# Side-chain replacements in a minibinder against the small subunit of assimilatory nitrite reductase

The target is the assimilatory nitrite reductase [NAD(P)H] small subunit, with this sequence: MIQTKEKIKVMRAEDLPIQIGKEVQMKGMSIVLFRLSNGDIRAVENRCPHKNGPLAEGIVSGEFVFCPLHDWKISLLTGEVQKPDDGCIQTYEVEVIDDDIYIYM

The starting design is a 92-residue minibinder: GGLSREELKEVREELRKLVRSLRRKGDKKKVEEVMQAFEASEKLAEEAKNLEKAKEAVERAARFIKRRKTPEEKLQAIRDYVRELREIVANQ

Folding the sequences together gives this model.
Amino acid sequence: MIQTKEKIKVMRAEDLPIQIGKEVQMKGMSIVLFRLSNGDIRAVENRCPHKNGPLAEGIVSGEFVFCPLHDWKISLLTGEVQKPDDGCIQTYEVEVIDDDIYIYM
Amino acid sequence: GGLSREELKEVREELRKLVRSLRRKGDKKKVEEVMQAFEASEKLAEEAKNLEKAKEAVERAARFIKRRKTPEEKLQAIRDYVRELREIVANQ
């Protein structure tokens, strides 16, 4: 059986403010969307791998979000926690069509 | 390079608190301004080579942002912080 990802409409792009995380619940998972300063939209798991900090409440700088609990720096492009910390989070492919944001899960 | 997580901890926390406060008030424009200033300050702090001056700027910013009463005053302290870091980088 080939496992395929589902294309899921999340919200309108105009409703996603720059650099402010927007939490959504999809397939029983907490996901956060960010619009980066360069305009890119990223979708990641809304949990820091350290102590499950809510990344939706994090501060964004460039491609990175800083977890509000202990300032772990995590790439929104790759999901990788930056040194000196370690870990990763799930990222999701994002597509914008006619101002609607879709993710692939 | 740049300043450590511990050295940036207080200014980051004050900015995070301000963002939360502005979000609760629905002040979308000020939230965006604070977030853009935060991004600029992070890049400049990473580029700064005079770590003593950068650390002083960070500590001053944390104090001023914390002690100001209104969001407008806090935002001005944040603008001053970004300007100070920009001057540090420009002089290297």

Nothing here was measured: the structures and the effects on binding are all computational predictions.

The binder lays two helices across a site made largely of strands and loops. Helix 1 runs past the target's Ile59, Phe66 and Pro68 and the acidic Asp71 and Asp85. Helix 2 also meets the target's Ile59, along with its Ser37, Ser61 and the loop around Ile20. Each candidate is made from the best design so far and compared with it.

## 1. Glutamate 13 to methionine

The binder's Glu13, on helix 1, has no lasting contact with the target. When you put methionine there, predicted affinity holds. Methionine finds no steady partner either, which probably explains the result, and Glu13 stays.

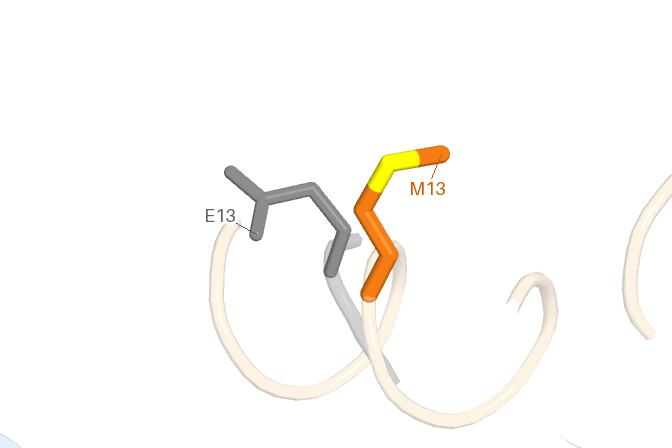
Glutamate 13 to methionine, with the old side chain gray and the new one orange; target residues, blue in the close-ups, are too distant to be drawn here. The close-ups each come from a single predicted structure, whose polar contacts are dashed; the text follows the consensus of the predictions, so the two can differ.

## 2. Arginine 16 to asparagine

Arg16 of helix 1 lies against the target's Ile59 and Pro68 and forms a salt bridge with its Asp71. Our calculations indicate that asparagine strongly favors complex formation, and it is carried forward.

Asn16 keeps the nonpolar contacts without the salt bridge. The binder's Arg23 gains a hydrogen bond to the backbone of target Ala56, and binder Phe38 reaches target Val60, though binder Arg5 leaves Asp71. A shorter side chain may let the helices settle more closely onto the site.

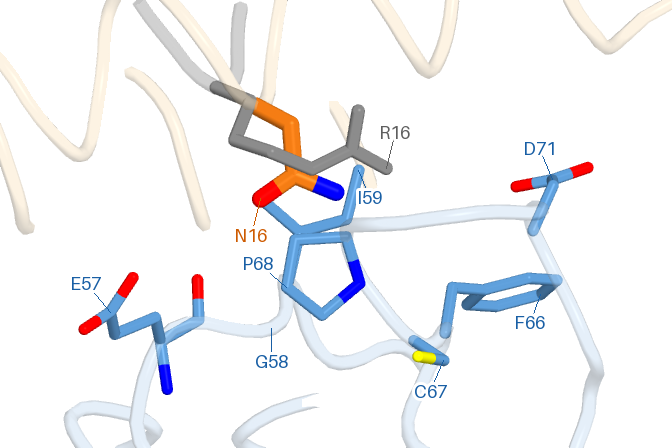
Arginine 16 to asparagine, with target Ile59, Phe66, Pro68 and Asp71.

## 3. Glutamate 39 to glutamine

On helix 2, Glu39 hydrogen-bonds to the target's Gln19, Ser37 and Gly62 backbone, and rests against its Ser61. For the glutamine variant, we'd expect binding to be far weaker.

No reliable bound arrangement emerges, so there are no new contacts to inspect. Glutamine removes the charge and turns an acceptor into a donor, which plausibly spoils this hydrogen-bond network. Glu39 stays.

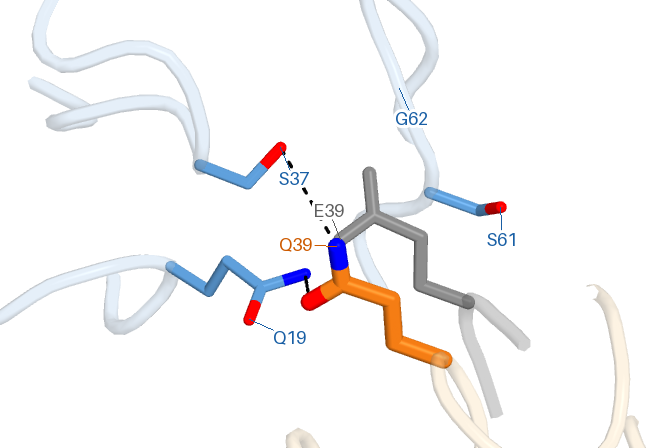
Glutamate 39 to glutamine, with target Gln19, Ser37, Ser61 and Gly62.

## 4. Valine 19 to methionine

Val19 of helix 1 sits against the target's Ile59. The likely effect of methionine is that binding gets much weaker. Again the binder cannot be placed with confidence. The longer side chain may not fit where compact valine does, and valine is retained.

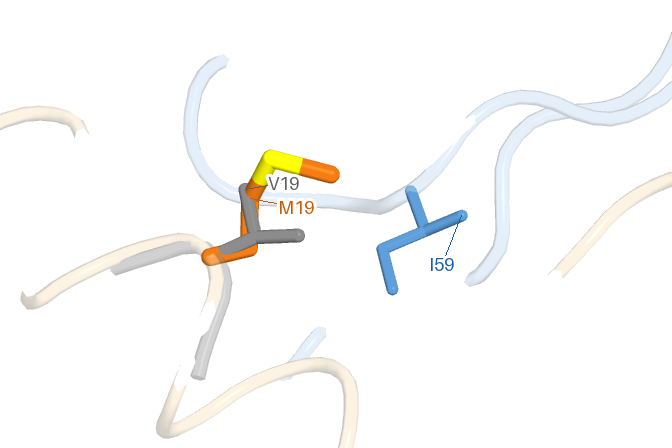
Valine 19 to methionine, beside target Ile59.

## 5. Glutamate 32 to glutamine

Glu32 of helix 2 touches the target's Ile18 in the starting design but has no steady partner in the best design so far. All told, the glutamine variant is predicted to bind more strongly, and it is kept.

Gln32 hydrogen-bonds to the backbone of target Ile18 and leans on target Ile20. The likely advantage is that an amide can donate to a backbone carbonyl, which a carboxylate cannot. The same replacement thus has opposite effects at binder positions 32 and 39.

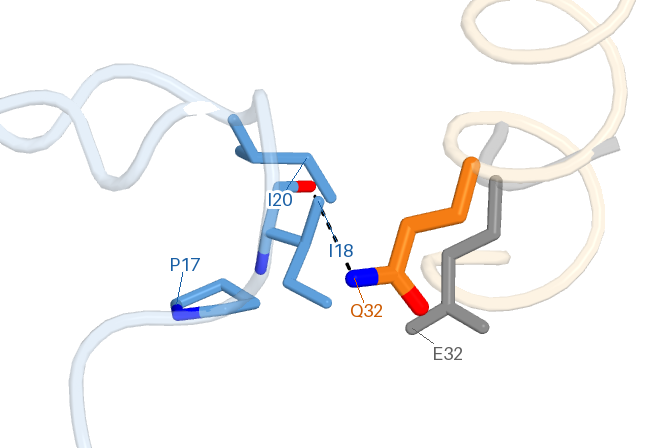
Glutamate 32 to glutamine, with target Pro17, Ile18 and Ile20.

## 6. Lysine 28 to glutamate

Lys28 of helix 2 only grazes the target's Ile20. When you put glutamate in its place, predicted affinity rises. Glu28 settles against Ile20 and forms a salt bridge with the target's Lys22. The charge reversal probably turns an unfavorable neighbor into a partner, and it is carried forward.

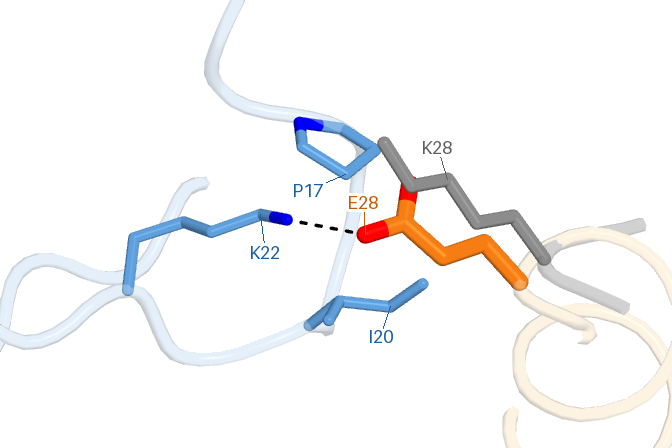
Lysine 28 to glutamate, with target Pro17, Ile20 and Lys22.

## 7. Arginine 12 to phenylalanine and glutamate 39 to threonine

Arg12 of helix 1 lies along the target's Ile59 and Phe66 and pairs with its Asp71. Binder Glu39 hydrogen-bonds to target Gln19, Ser37 and Gly62. Our calculations indicate that the two replacements together disfavor complex formation, so neither is kept.

Phe12 preserves the packing but not the salt bridge, while Thr39 hydrogen-bonds only to target Ser61. Among other shifts, binder Arg5 takes up a salt bridge with Asp71 and binder Asn16 leaves Ile59. The lost polar contacts probably matter, but the cost cannot be divided between the replacements.

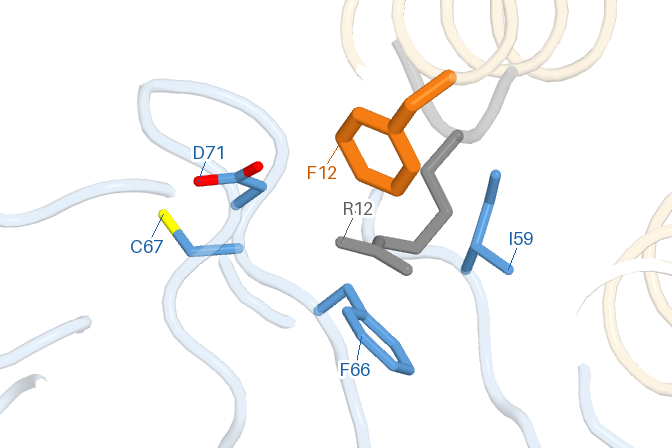
Arginine 12 to phenylalanine, with target Ile59, Phe66, Cys67 and Asp71.

## 8. Valine 31 to leucine

Val31 of helix 2 touches the target's Ile20. For the leucine variant, we'd expect binding on par with the best design so far. Leu31 makes the same contact, although binder Asn16 loses touch with target Ile59. There seems to be room for the extra carbon but no reward for it, so valine stays.

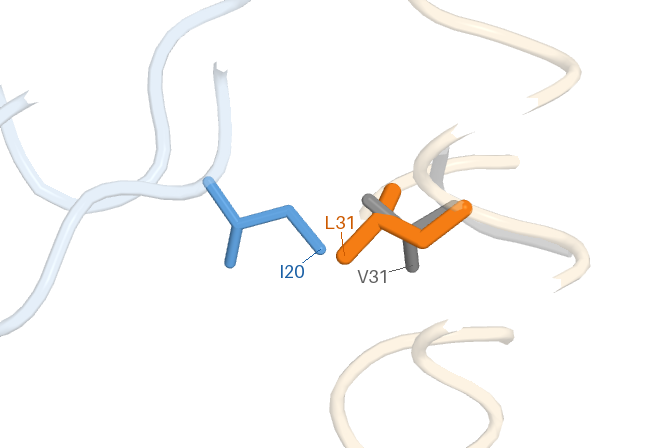
Valine 31 to leucine, beside target Ile20.

## 9. Phenylalanine 38 to isoleucine

Phe38 of helix 2 spreads its ring over the target's Ile59, Val60, Ser61 and Phe66. The predicted effect of isoleucine is that binding gets much weaker.

Ile38 reaches only Ile59. Binder Val19 also comes away from that residue, and binder Glu42 from Ser61. A smaller, branched side chain apparently cannot cover this strand surface, so the ring is retained.

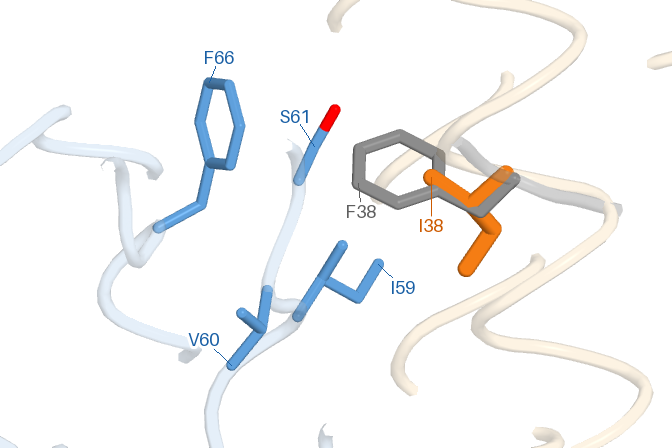
Phenylalanine 38 to isoleucine, with target Ile59, Val60, Ser61 and Phe66.

## 10. Glutamate 42 to glutamine

A turn farther along helix 2, Glu42 rests on the target's Ser61. All told, the glutamine variant is computed to bind more weakly and is set aside. Gln42 merely brushes target Ser61 and Phe66. Looser packing may contribute, though the contacts do not show why the charge should matter.

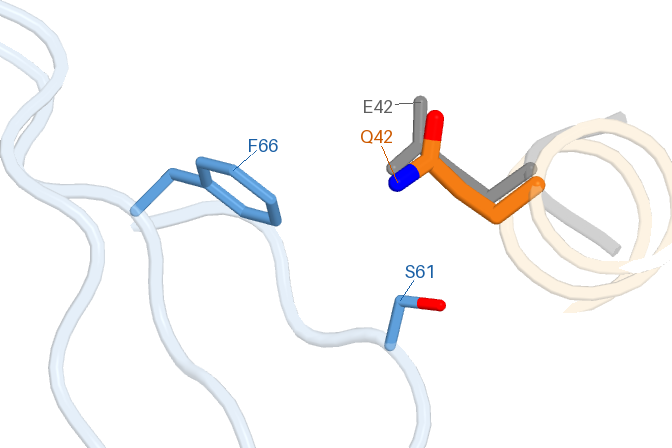
Glutamate 42 to glutamine, with target Ser61 and Phe66.

## 11. Arginine 12 to glutamine

The binder's Arg12 combines contact with target Ile59 and Phe66 and a salt bridge to target Asp71. When you put glutamine there, predicted affinity falls sharply.

Gln12 keeps only Phe66. Binder Glu13 now sits near the like charge of Asp71, and packing is lost at binder Lys9, Asn16 and Phe38, despite new hydrogen bonds elsewhere. Arginine probably supplies both reach and charge balance, and it stays.

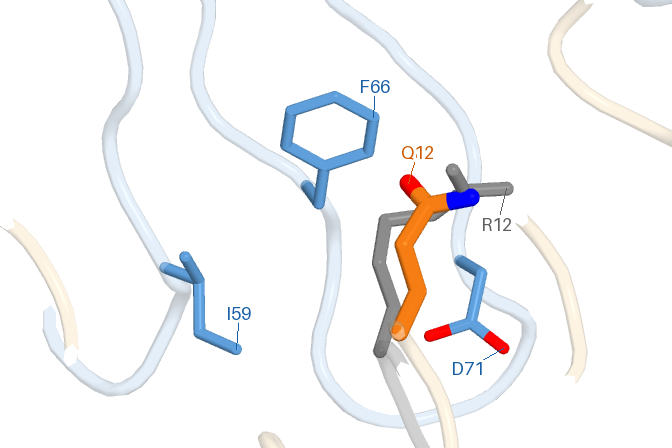
Arginine 12 to glutamine, with target Ile59, Phe66 and Asp71.

## 12. Phenylalanine 38 to leucine

The binder's Phe38 covers target Ile59, Val60, Ser61 and Phe66. Our calculations indicate that leucine disfavors complex formation, and it is not kept.

Leu38 holds Ile59 and Ser61 but misses Val60 and Phe66, and binder Arg12 and Glu42 also lose packing. The penalty is milder than with isoleucine, which fits the idea that coverage of this surface is what counts.

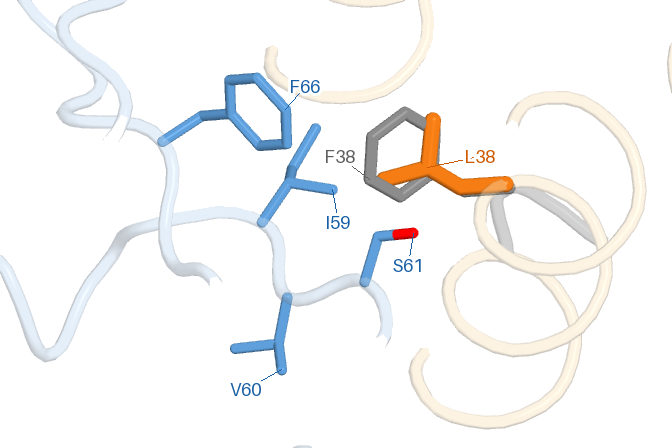
Phenylalanine 38 to leucine, with target Ile59, Val60, Ser61 and Phe66.

## 13. Glutamate 13 to methionine and leucine 15 to isoleucine

On helix 1, Glu13 has no steady partner and Leu15 just skims the target's Ile59. For this double variant, we'd expect stronger binding, and both replacements are carried forward.

Met13 lies against target Leu69, His70 and Asp71. Ile15 makes fuller contact with Ile59, and binder Asn16 gains a hydrogen bond to that residue's backbone, while binder Arg12 leaves it and nears target Lys73. Better packing is the likely benefit. Met13 alone is neutral in candidate 1, but the surrounding design has changed since then, so neither replacement can take sole credit.

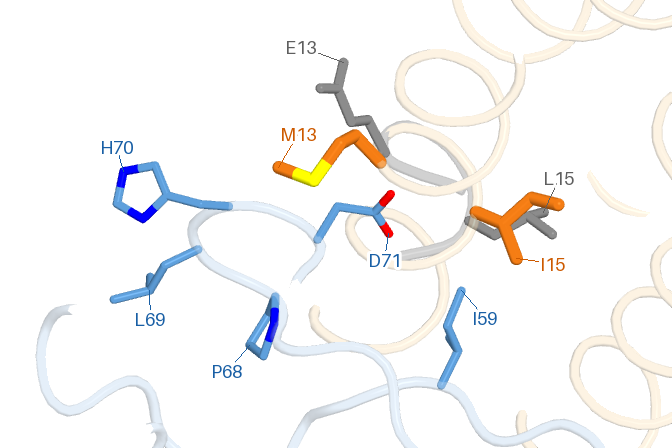
Glutamate 13 to methionine and leucine 15 to isoleucine, with target Ile59, Leu69, His70 and Asp71.

## 14. Arginine 12 to leucine and asparagine 16 to arginine

Binder Arg12 touches target Phe66 and pairs with target Asp71. Binder Asn16 hydrogen-bonds to the target backbone at Ile59 and Phe66 and touches its Pro68. The modelled effect of replacing both is that binding gets weaker, so neither is kept.

Leu12 contacts Ile59, Phe66 and Asp71, while Arg16 takes over the salt bridge and bonds to the Pro68 backbone. Moving the charge one turn along the helix apparently does not make up for losing asparagine's hydrogen bonds, though either replacement could be responsible.

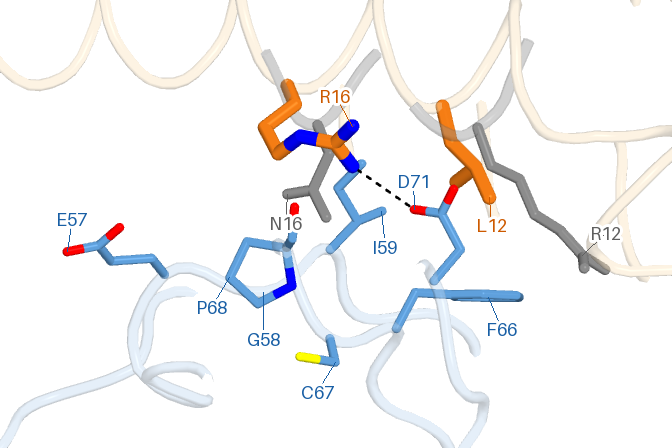
Arginine 12 to leucine and asparagine 16 to arginine, with target Ile59, Phe66, Pro68 and Asp71.

## 15. Asparagine 16 to glutamine

Binder Asn16 sits against target Ile59 and Pro68, bonding to the target backbone at Ile59 and Phe66. All told, the glutamine variant is predicted to bind about as well.

Gln16 keeps those bonds, adds one to the backbone of target Cys67 and touches target Gly58, while binder Arg20 loses its packing against target Glu57. The gains and the loss may cancel. Either amide seems to suit, and asparagine stays.

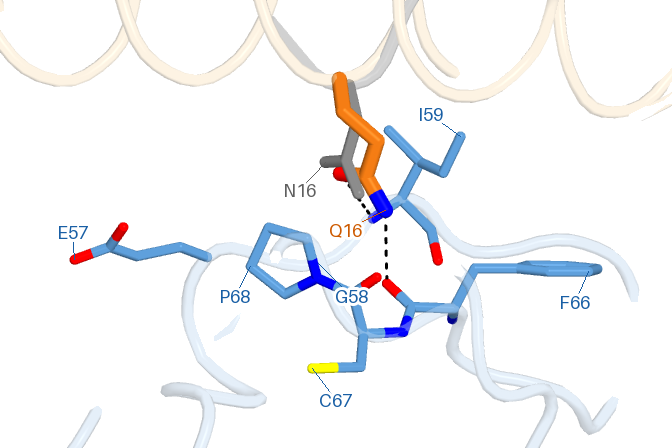
Asparagine 16 to glutamine, with target Gly58, Ile59, Phe66, Cys67 and Pro68.

## 16. Arginine 5 to lysine

Near the start of helix 1, Arg5 touches the target's Pro84 and pairs with its Asp85. When you put lysine there, predicted affinity holds. Lys5 keeps both interactions and also touches target Asp71, suggesting that either long cation will serve. Arginine is retained.

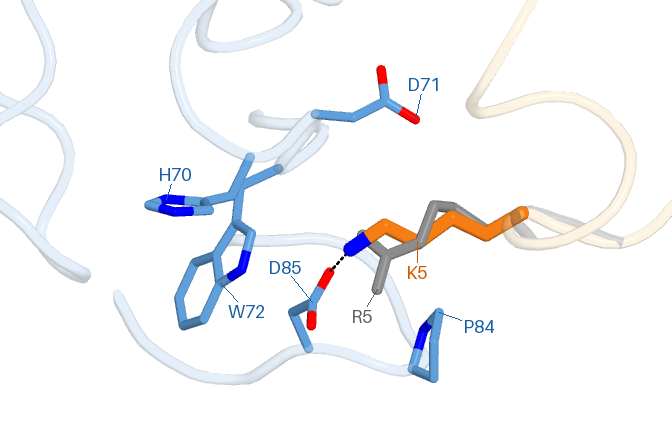
Arginine 5 to lysine, with target Asp71, Pro84 and Asp85.

## 17. Lysine 9 to arginine

Lys9 of helix 1 rests against the target's Asp71. Our calculations indicate that arginine is about neutral toward complex formation. Arg9 makes the same contact without forming a salt bridge, so it seems to add nothing, and lysine stays.

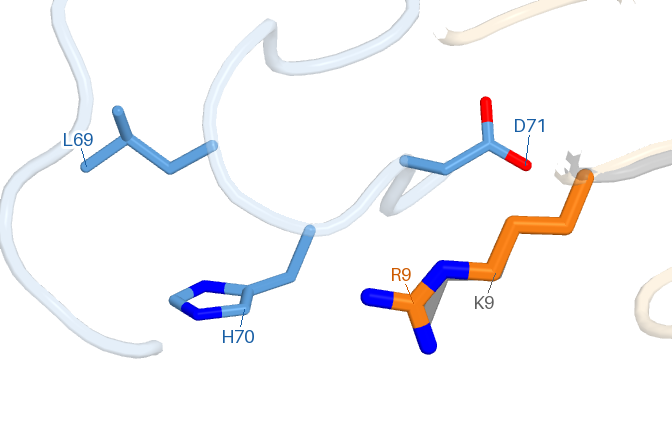
Lysine 9 to arginine, with target Leu69, His70 and Asp71.

## The final design and what the predictions favor

The best design overall is candidate 13: GGLSREELKEVRMEINKLVRSLRRKGDEKKVQEVMQAFEASEKLAEEAKNLEKAKEAVERAARFIKRRKTPEEKLQAIRDYVRELREIVANQ

It carries Met13, Ile15, Asn16, Glu28 and Gln32. Its interface is modelled with confidence, and it is predicted to bind far more strongly than the starting design.

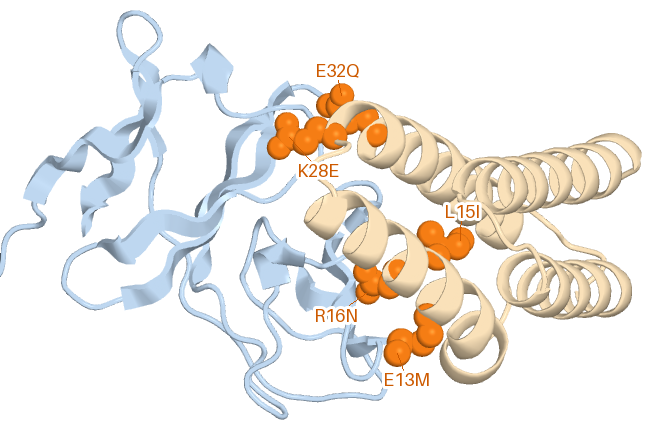
The final complex, with the target pale blue, the binder pale orange and the side chains that differ from the start as orange spheres.

The predictions favor a closely fitted nonpolar center around the target's Ile59. On the binder, that means a broad aromatic ring at 38 and compact valine at 19, with Met35 alongside. Met13 and Ile15, favored as a pair, extend the packing along helix 1.

Around that center, they favor polar groups matched to their partners. Binder positions 16 and 32 do best with amides that can bond to the target backbone, while 39 and 42 prefer glutamate. Binder Arg12 should face target Asp71, and binder Glu28 should face target Lys22. There is some freedom at binder positions 5 and 9, which accept lysine or arginine, and at 31, which accepts valine or leucine.

The predictions argue against shrinking the binder's Phe38 to an aliphatic side chain, lengthening Val19 to methionine, putting arginine at 16, or removing the charge from Arg12, Glu39 or Glu42.